# What the eL22 surface asks of a nanobody

The surface in question is a patch of the ribosomal protein eL22, the large ribosomal subunit protein, and it mixes two characters. The target's D26, D92, D110 and E112 make it acidic. Between them sit I28, F90, Y93 and Y108, which offer greasy and aromatic faces. S27, N88 and N89 add polar edges.

The binder is a nanobody, which reaches this patch mainly through its three variable loops, CDR1, CDR2 and CDR3. Its residues are numbered sequentially along the chain, not by an antibody scheme. Every verdict on binding below is a prediction resting on a score for a modelled interface; the structures are computed too, and nothing was measured.

Target, eL22: MAVKPVSTPKAAKRVFKIDCSLPLGDSIFDMDNFQQYIASRIKVNGKTANLGEDIVVEADGDFLNVTTTIAFSKRYLKYLTKKFLKKNNFRDYMRVSATGSYTYTIKYFDLEGGDEEFEGEEEEN

Starting nanobody: EVQLVESGGGVVQPGGSLRLSCVASRITRRLRLVAWYRQTPGNQRDWLATIDIDEWTRYADSVKGRFTVSRDNAKNTVYLQMNSLRPEDTALYYCRDILRDYWGQGTLVTVSS

Folding the sequences together gives this model.
């Protein structure tokens, strides 16, 4: 009788979603690159590249879906997504916002926002 | 009112080249994340290429290898070099500051004999 190997405890099935529609619609973002990054960086039992059937990372249109049957935190997904943005030099333009109980959305922001208010219609000389 | 201003459009023979330029109308507007698009009558604008302040670039498959986006940060200018032009490249070409969603009025490129 084989002793069951050490394994990660099962949890309720969850689907975590990352809405990438904005950067994909503007063609800044490569979904395949993002999918590969997330799939390769999720650790299971302390090891990367160890997803088995417990975690499935798939693109579905403009969303990256992470389907889990083991304990997995939404915040861990945010962390990995932020690291992807940093690796690709997007951190100055994009942030990861929670937009649902199991959903993040990638949104833009502009660190140089101060220079856009130079529109006086006014005066001249 | 801040606008982007495209220039460099014109009439060119098939196989020819053009270089488009994009500048902000106010010199204090740093162009950080800029994309080029084109539009033909009756169609939505098609994305062509994107460049950021650090010269990271991406291209649509339809133009990869023929078009090159570049920038000169000292002049706050972004360029689109278009080579091996084909009649189907005939369109109005726009640049867009993605972060601020500013567009120019466009510059017309016509590829015909």
């Amino acid at each position: 009788m084989a002793v069951k190997p050490v394994s990660t405890p099962k949890a309720a099935k969850r689907v975590f979603k990352i809405d990438c529609s904005l950067p994909l619609g503007d063609s800044i973002f490569d979904m395949d690159n993002f999918q590969q990054y997330i799939a390769s960086r999720i650790k299971v039992n302390g090891k990367t590249a160890n997803l088995g059937e417990d975690i499935v990372v798939e693109a579905d249109g403009d969303f990256l879906n992470v389907t889990t049957t083991i304990a997995f935190s939404k915040r861990y997904l945010k962390y990995l997504t932020k690291k992807f943005l940093k690796k690709n030099n997007f951190r100055d333009y994009m942030r990861v916002s929670a937009t649902g109980s199991y959903t993040y959305t990638i949104k833009y922001f502009d660190l140089e926002g101060g220079d856009e208010e130079f529109e006086g219609e006014e005066e001249e000389n | 009112e801040v606008q982007l201003v495209e220039s460099g459009g014109g009439v060119v023979q098939p196989g020819g080249s053009l270089r488009l330029s994009c500048v902000a109308s106010r010199i204090t507007r740093r162009l950080r994340l800029v994309a080029w698009y084109r539009q033909t009558p009756g169609n939505q604008r098609d994305w062509l290429a994107t460049i950021d302040i650090d010269e990271w670039t991406r291209y649509a498959d339809s133009v990869k290898g023929r078009f090159t986006v570049s920038r000169d940060n000292a002049k706050n200018t972004v360029y689109l070099q278009m080579n091996s032009l084909r009649p189907e490249d005939t369109a109005l070409y726009y640049c867009r500051d993605i972060l601020r969603d500013y567009w120019g009025q466009g510059t017309l490129v016509t590829v015909s004999s």

Each mutant is built on the current lead, which at first is the starting nanobody.

## 1. T28L/R29F/R58K

Q: Two substitutions fall in CDR1, T28L and R29F, and one in CDR2, R58K. What do they do together?

A: The mutant is predicted to bind worse, so the lead stays. In the lead, T28 has no steady contact with the target. R29 hydrogen-bonds to the backbone of the target's D115, and R58 does the same to the backbone of I28 while packing against that residue. The mutant's modelled pose is too uncertain to show what replaces these contacts, and the three substitutions cannot be told apart.

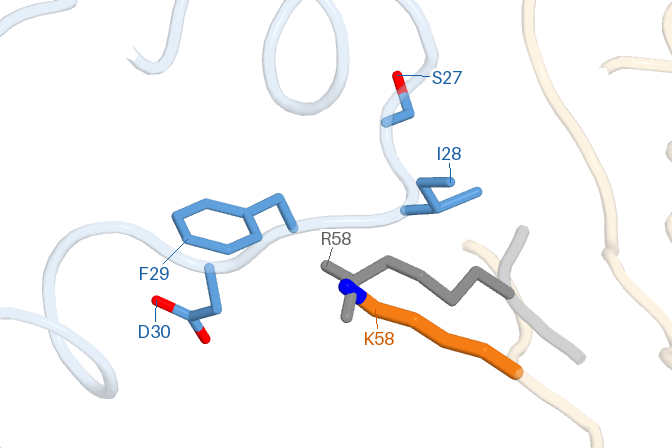
Close-up of R58K with target residues S27, I28, F29 and D30; the old side chain is gray, the new one orange and the target's residues blue. The close-ups each come from a single predicted structure, whose polar contacts are dashed; some don't hold up in repeat predictions, and the text doesn't count them.

## 2. D54Y/R58K/R96S

Q: R58K returns in new company: D54Y, also in CDR2, and R96S in CDR3. Does the company matter?

A: This mutant is superior by the score and becomes the current lead. D54 had no steady contact, whereas Y54 hydrogen-bonds to the target's D92. K58 only grazes I28 and F90, and S96 gives up the salt bridge R96 made with D26. The whole pose shifts, and the binder's Y37 now packs against D26. A likely reason is that tyrosine, neutral but able to hydrogen-bond, suits acidic D92 better than another acid does. R58K, at least, does not rule out a gain.

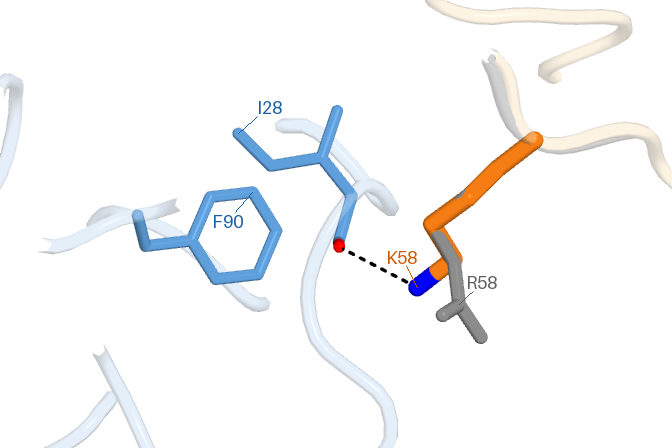
Close-up of R58K, with the old binder laid onto the new pose, and target residues I28 and F90.

## 3. I53V/L99M

Q: Now two conservative swaps, I53V in CDR2 and L99M in CDR3. Greasy stays greasy, so is anything lost?

A: A great deal: the pair is predicted to diminish binding strongly, and the lead is kept. I53 merely brushes the target's Y93, but L99 packs against Y93, Y108 and D110. No trustworthy pose emerges for the mutant, so its contacts cannot explain the size of the drop, nor say which substitution matters more.

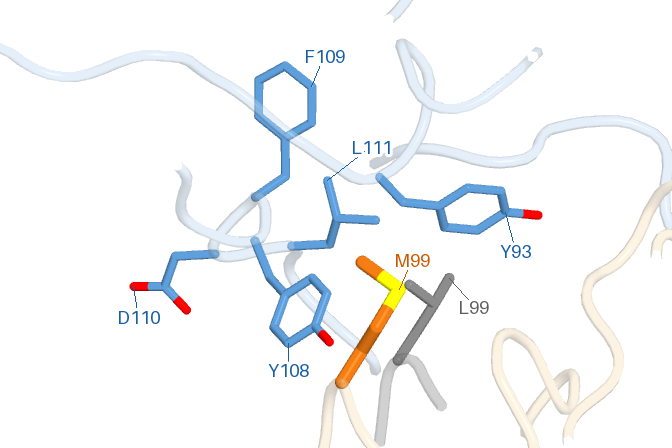
Close-up of L99M with target residues Y93, Y108, F109, D110 and L111.

## 4. R30K/D52H

Q: R30K in CDR1 keeps a positive charge; D52H in CDR2 removes a negative one. How does the mutant fare?

A: It is computed to be highly unfavorable and is set aside. In the lead, R30 packs against the target's E112 and forms a salt bridge with it, while D52 packs against Y93 and hydrogen-bonds to it. The model does not settle on a placement for K30 or H52. Both old contacts are therefore in question, but the blame cannot be divided.

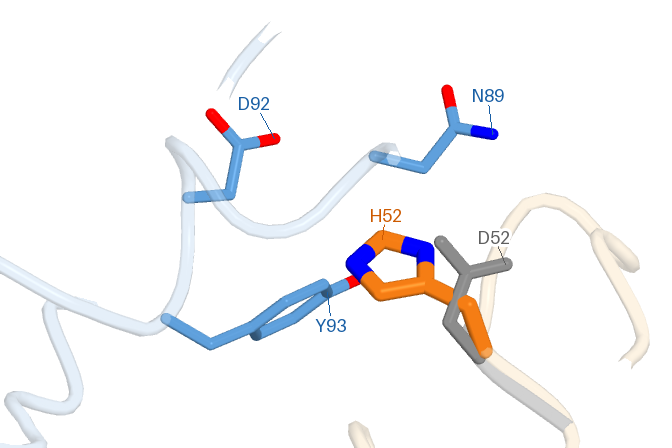
Close-up of D52H, with the variant laid onto the earlier design's pose, and target residues N89, D92 and Y93.

## 5. R30K/R32S

Q: R30K comes back, this time beside a CDR1 neighbor, R32S. What should we expect?

A: Far weaker binding, according to the prediction, and no change of lead. R30 holds E112 as before. R32 packs against the target's Y93 and E112 and makes a salt bridge with D110. The new pose is not reliable enough to read. One inference is that small, uncharged serine cannot answer D110 as arginine does, though R30K may also contribute.

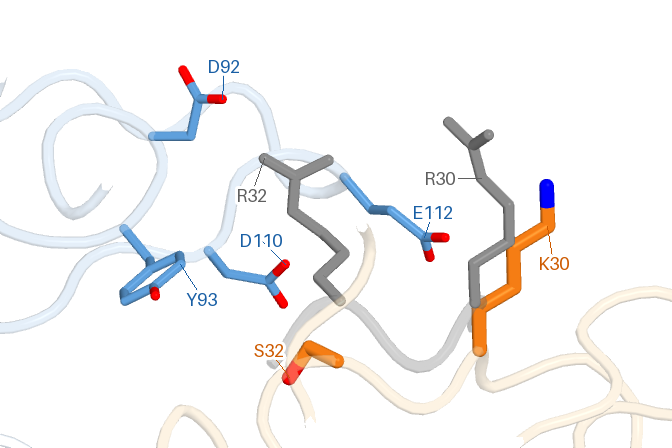
Close-up of R32S and R30K with target residues D92, Y93, D110 and E112.

## 6. R29Y/I98D

Q: R29Y puts an aromatic ring in CDR1, and I98D puts an acid in CDR3. Does the surface accept them?

A: By the score the mutant is much inferior, so neither substitution is carried forward. R29 has only light contact with the target's E112 and G113. I98 does more, packing against D26 and Y108. The mutant's own contacts cannot be read with confidence, but an acid placed beside acidic D26 would be expected to meet repulsion, which makes I98D a plausible culprit.

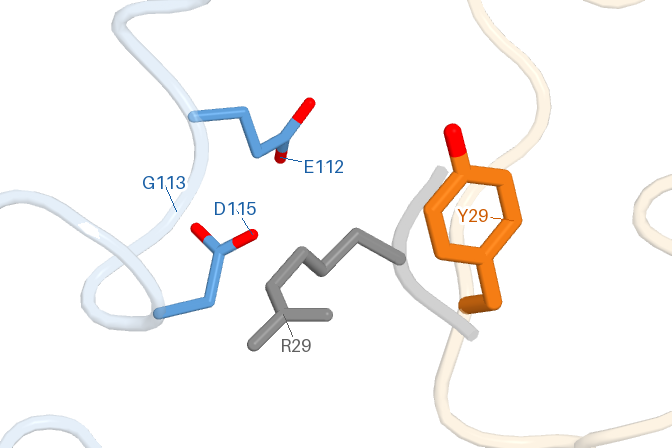
Close-up of R29Y, with the variant laid onto the earlier design's pose, and target residues E112, G113 and D115.

## 7. R29S/R100F

Q: What if R29 becomes serine while CDR3 trades an arginine for a ring, R100F?

A: Binding is predicted to be far worse, and the lead survives. R29 still has little to lose, touching E112 and G113 only lightly. R100, by contrast, forms a salt bridge with the target's D110. The mutant has no dependable pose, yet phenylalanine carries no charge to offer D110, and that probably hurts.

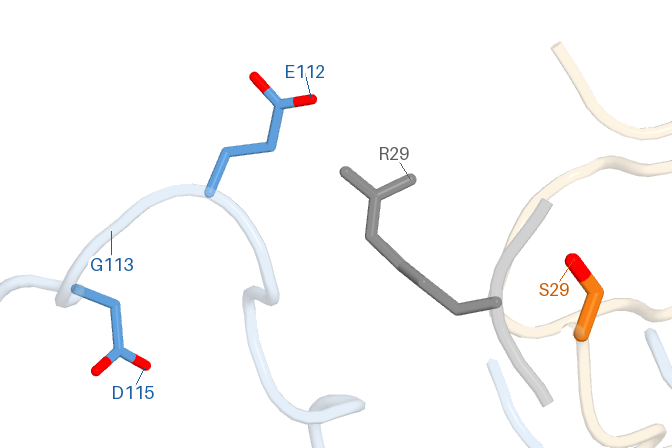
Close-up of R29S with target residues E112, G113 and D115.

## 8. W56H/R100K

Q: The same CDR3 position now receives a lysine, R100K, together with W56H in CDR2. Is a different positive residue good enough?

A: The mutant is predicted to boost binding and becomes the current lead. H56 packs against the target's N89, just as W56 did. K100 only skims D110, G113 and G114, so the old salt bridge is gone, but the binder's R29 now makes one with D110. Elsewhere, W47 packs against I28, and K58 hydrogen-bonds to the backbone of N88. Keeping positive charge near D110 probably helps, though the gain belongs to the pair.

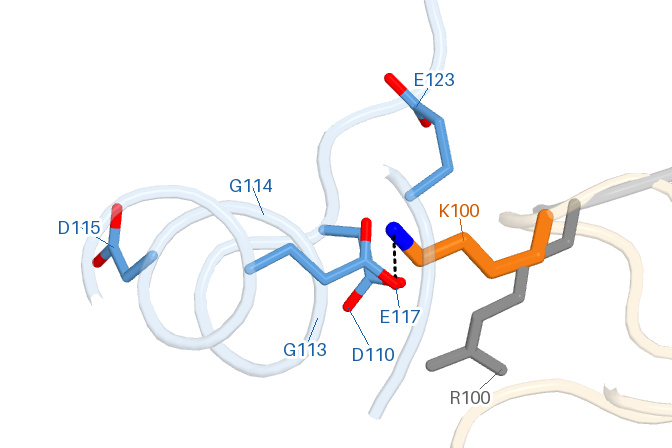
Close-up of R100K with target residues D110, G113, G114, D115, E117 and E123.

## 9. R29Q/R32Y

Q: Two CDR1 arginines go at once, R29Q and R32Y. Can neutral side chains stand in for them?

A: Not by this score: the mutant is computed to be strongly unfavorable, and the lead holds. Both arginines form salt bridges with the target's D110, and R32 also packs against Y93 and E112. The new arrangement is too poorly defined to describe. The simplest inference is that losing two positive charges leaves D110 poorly answered.

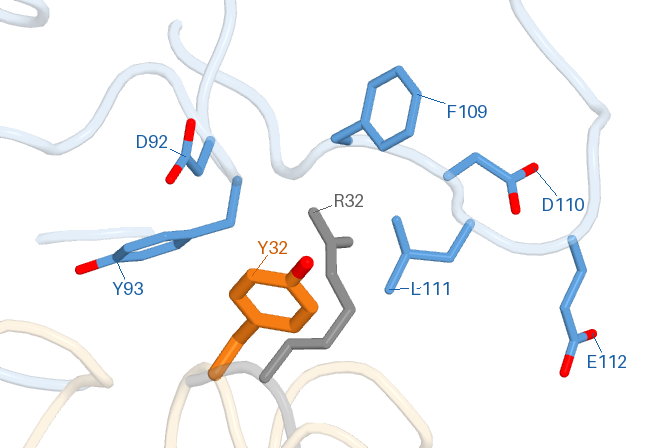
Close-up of R32Y with target residues D92, Y93, F109, D110, L111 and E112.

## 10. E55G/S96K

Q: E55G removes an acid from CDR2, and S96K brings a positive charge back to CDR3. Is that worth having?

A: Yes, as predicted: binding improves and this mutant takes over as the current lead. Neither E55 nor G55 has a steady contact with the target. S96 had none either, but K96 forms a salt bridge with D26. Opposite charges probably account for part of the gain; what E55G adds is not isolated.

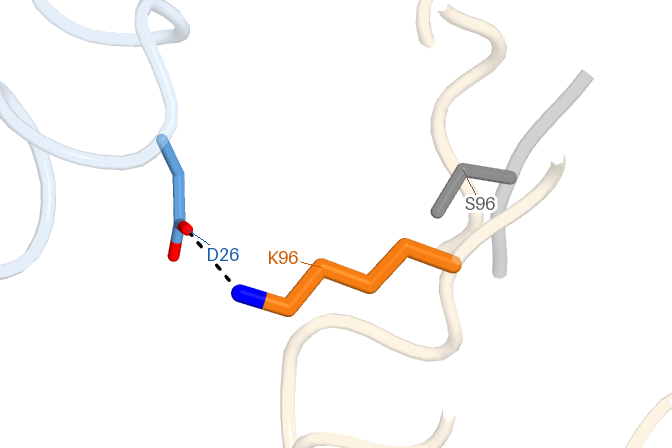
Close-up of S96K with target residue D26.

## 11. R32Q/L33F

Q: Next, side-by-side CDR1 substitutions, R32Q and L33F. Could polar reach and a larger ring do better?

A: The mutant is predicted to bind far worse, and the lead is unchanged, even though the contacts look rich. Q32 hydrogen-bonds to the target's D110 and to the backbone of L111 and E112, and packs against E112. F33 packs against I28, F90 and Y93, where L33 touched only Y93. The binder's R30 also gains packing on E112. What disappears is R32's packing on Y93 and its salt bridge with D110. Losing that charge pairing may be the cost, but the contacts alone do not explain so large a drop.

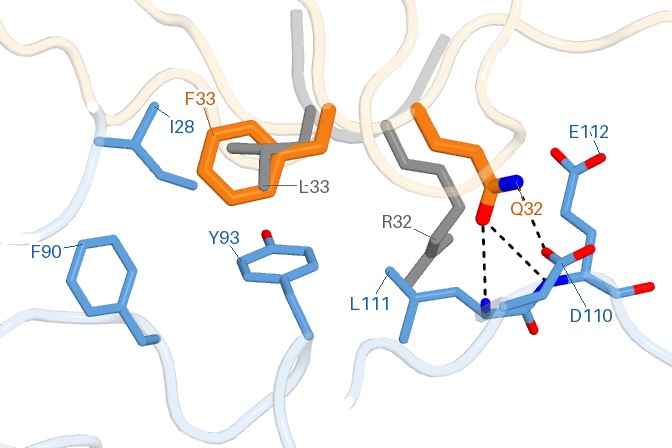
Close-up of R32Q and L33F with target residues I28, F90, Y93, D110, L111 and E112.

## 12. T28M/K96H

Q: T28M adds a greasy side chain to CDR1, and K96H swaps one basic residue for another in CDR3. Is basic enough?

A: The score puts this mutant far below the lead, which remains in place. T28 has no steady contact to lose, while K96 has its salt bridge with the target's D26. The mutant's pose is not trustworthy. Histidine is mostly uncharged near neutral pH, so it is probably a weaker partner for D26, but T28M could share the blame.

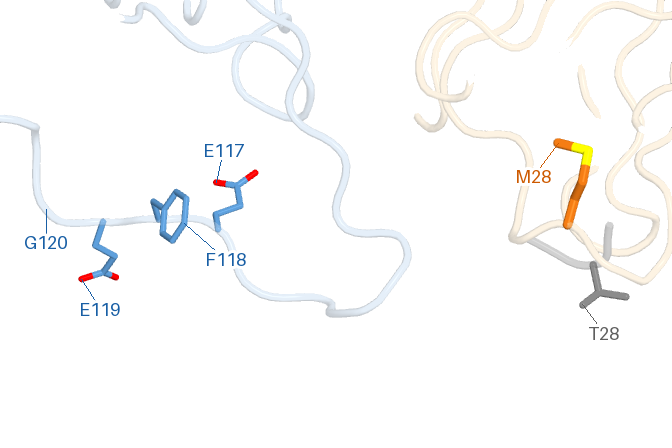
Close-up of T28M with target residues E117, F118, E119 and G120.

## 13. Y54F/L99N

Q: Y54F takes just a hydroxyl from CDR2, and L99N makes a greasy CDR3 position polar. How much can that matter?

A: Very much, it seems: predicted binding falls sharply and the lead stands. Y54 hydrogen-bonds to the target's D92, and L99 packs against Y93 and Y108. The model gives no firm placement for the replacements. Phenylalanine has no hydroxyl with which to keep the bond to D92, a likely part of the loss.

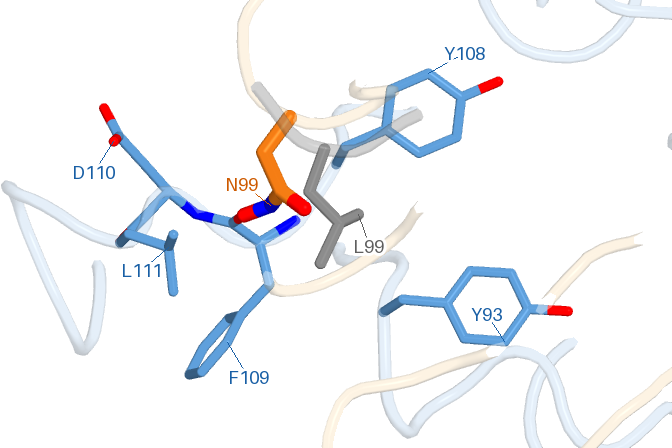
Close-up of L99N with target residues Y93, Y108, F109, D110 and L111.

## 14. R30H/L99F

Q: R30H changes CDR1, while L99F enlarges the greasy CDR3 side chain. Does more surface mean more binding?

A: No; the mutant is much inferior by the score and is dropped. Yet its contacts grow. F99 packs against the target's Y93, Y108, F109 and D110, where L99 met only the first two. R30 had no steady contact, but H30 makes a hydrogen bond to E112 through its own backbone. The binder's R32 gains a hydrogen bond to the backbone of D92, and I98 packs against I28. Nothing in these contacts explains the drop.

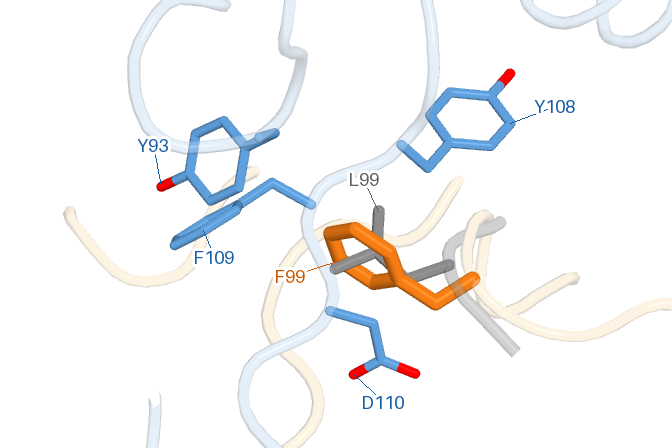
Close-up of L99F with target residues Y93, Y108, F109 and D110.

## 15. R29T/T50K

Q: R29T trims CDR1, and T50K places a long, charged side chain in CDR2. Is another lysine welcome?

A: The pair is computed to be unfavorable, and the lead stays as it was. R29 barely reached the target's E116, and T29 has no steady contact. T50 just touched I28, whereas K50 packs against it. More contact does not bring a better prediction here, perhaps because a charged side chain is a poor match for greasy I28.

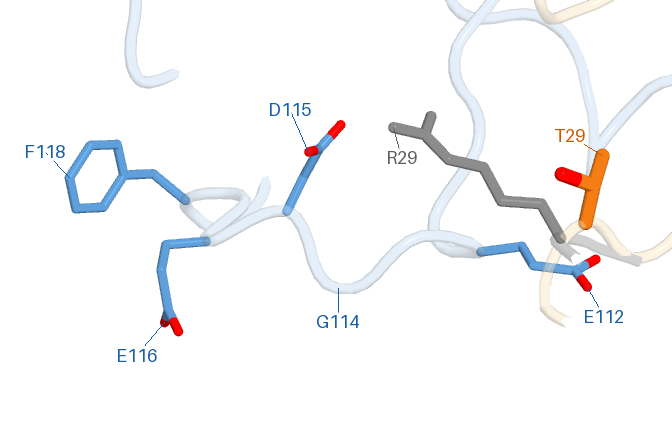
Close-up of R29T with target residues E112, G114, D115, E116 and F118.

## 16. R32K/Y54V

Q: R32K preserves the charge in CDR1, and Y54V preserves some grease in CDR2. Are those the features that count?

A: They are not sufficient: binding is predicted to be far worse, and the lead is retained. R32 packs against the target's Y93 and makes a salt bridge with D110, while Y54 hydrogen-bonds to D92. No confident arrangement shows what K32 and V54 do instead. Valine's side chain cannot form a hydrogen bond with D92, which may explain part of the drop; the share due to R32K is unknown.

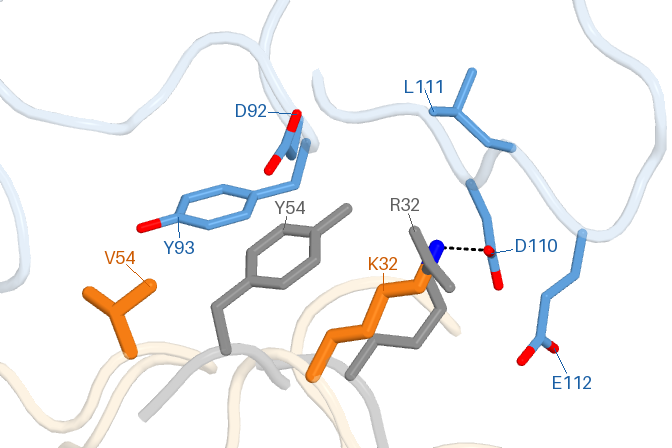
Close-up of R32K and Y54V with target residues D92, Y93, D110, L111 and E112.

## 17. R29G/T50L

Q: R29G strips a CDR1 position to its minimum, and T50L puts a greasy side chain in CDR2. How do they score?

A: The mutant is predicted to bind better than the current lead and replaces it. G29 has no steady contact, so only R29's faint touch on the target's E116 is lost. L50 packs against I28 and F90, where T50 barely met I28. A greasy side chain meeting greasy neighbors is the likely benefit, although R29G was not tested apart from it.

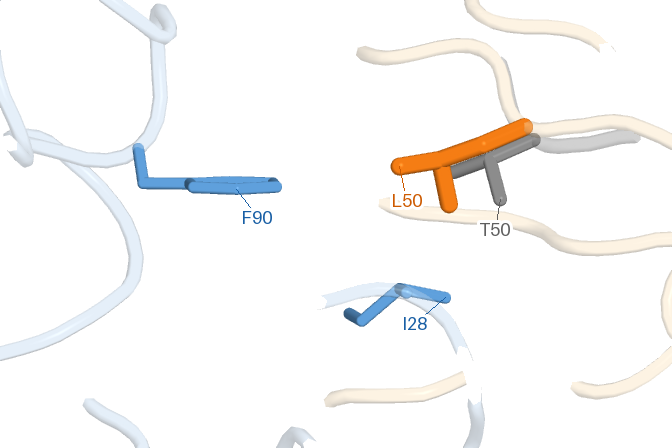
Close-up of T50L with target residues I28 and F90.

## The best design

The mutant carrying R29G/T50L is the overall best, and it is predicted to bind far better than the starting nanobody. It also keeps D54Y, E55G, W56H, R58K and R100K, and has lysine at position 96, where the start had arginine.

Best nanobody: EVQLVESGGGVVQPGGSLRLSCVASRITGRLRLVAWYRQTPGNQRDWLALIDIYGHTKYADSVKGRFTVSRDNAKNTVYLQMNSLRPEDTALYYCKDILKDYWGQGTLVTVSS

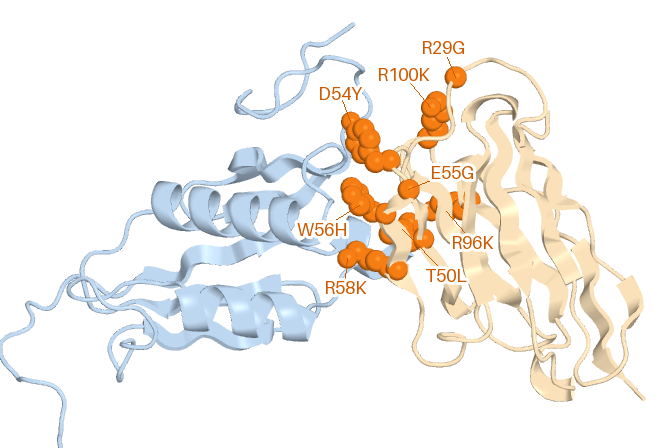
The whole final complex, with the target pale blue, the binder pale orange and the side chains that differ from the start shown as orange spheres.

## What this target wants from a binder

The predictions favor positive charge placed against the target's acids. In the best design, R32 and K100 form salt bridges with D110, R30 with E112, and K96 with D26. Position 32 looks demanding: serine, tyrosine, glutamine and even lysine all appear in much weaker mutants, though always with a partner substitution. R30 is similar, with lysine and histidine both found in poor company. Position 100 accepts lysine, while phenylalanine appears in a mutant that falls sharply. At 96, lysine is favored, yet serine was once part of an improvement, so charge there seems helpful but not essential.

Greasy side chains belong between these charges. L50 packs against I28 and F90, L33 against Y93, I98 against D26 and Y108, and L99 against Y93, Y108 and D110. Leucine is the safest choice at 99, since methionine, asparagine and phenylalanine all came with large predicted losses, never tested alone. At 50, the predictions favor leucine over lysine.

Polar contacts complete the interface. Y54 hydrogen-bonds to D92, and the phenylalanine and valine mutants suggest that its hydroxyl matters. D52 hydrogen-bonds to Y93, K58 to the backbone of N88, and Y37 to the backbone of D26. H56 packs against N89. Position 29 seems to need little, since glycine sits there in the best design.

What to avoid, then, is an acid facing D26, an uncharged side chain where D110 needs an answer, and the assumption that more contacts mean stronger predicted binding. Two mutants with richer contacts still scored far worse. Because the substitutions came in groups, these remain preferences to test one at a time.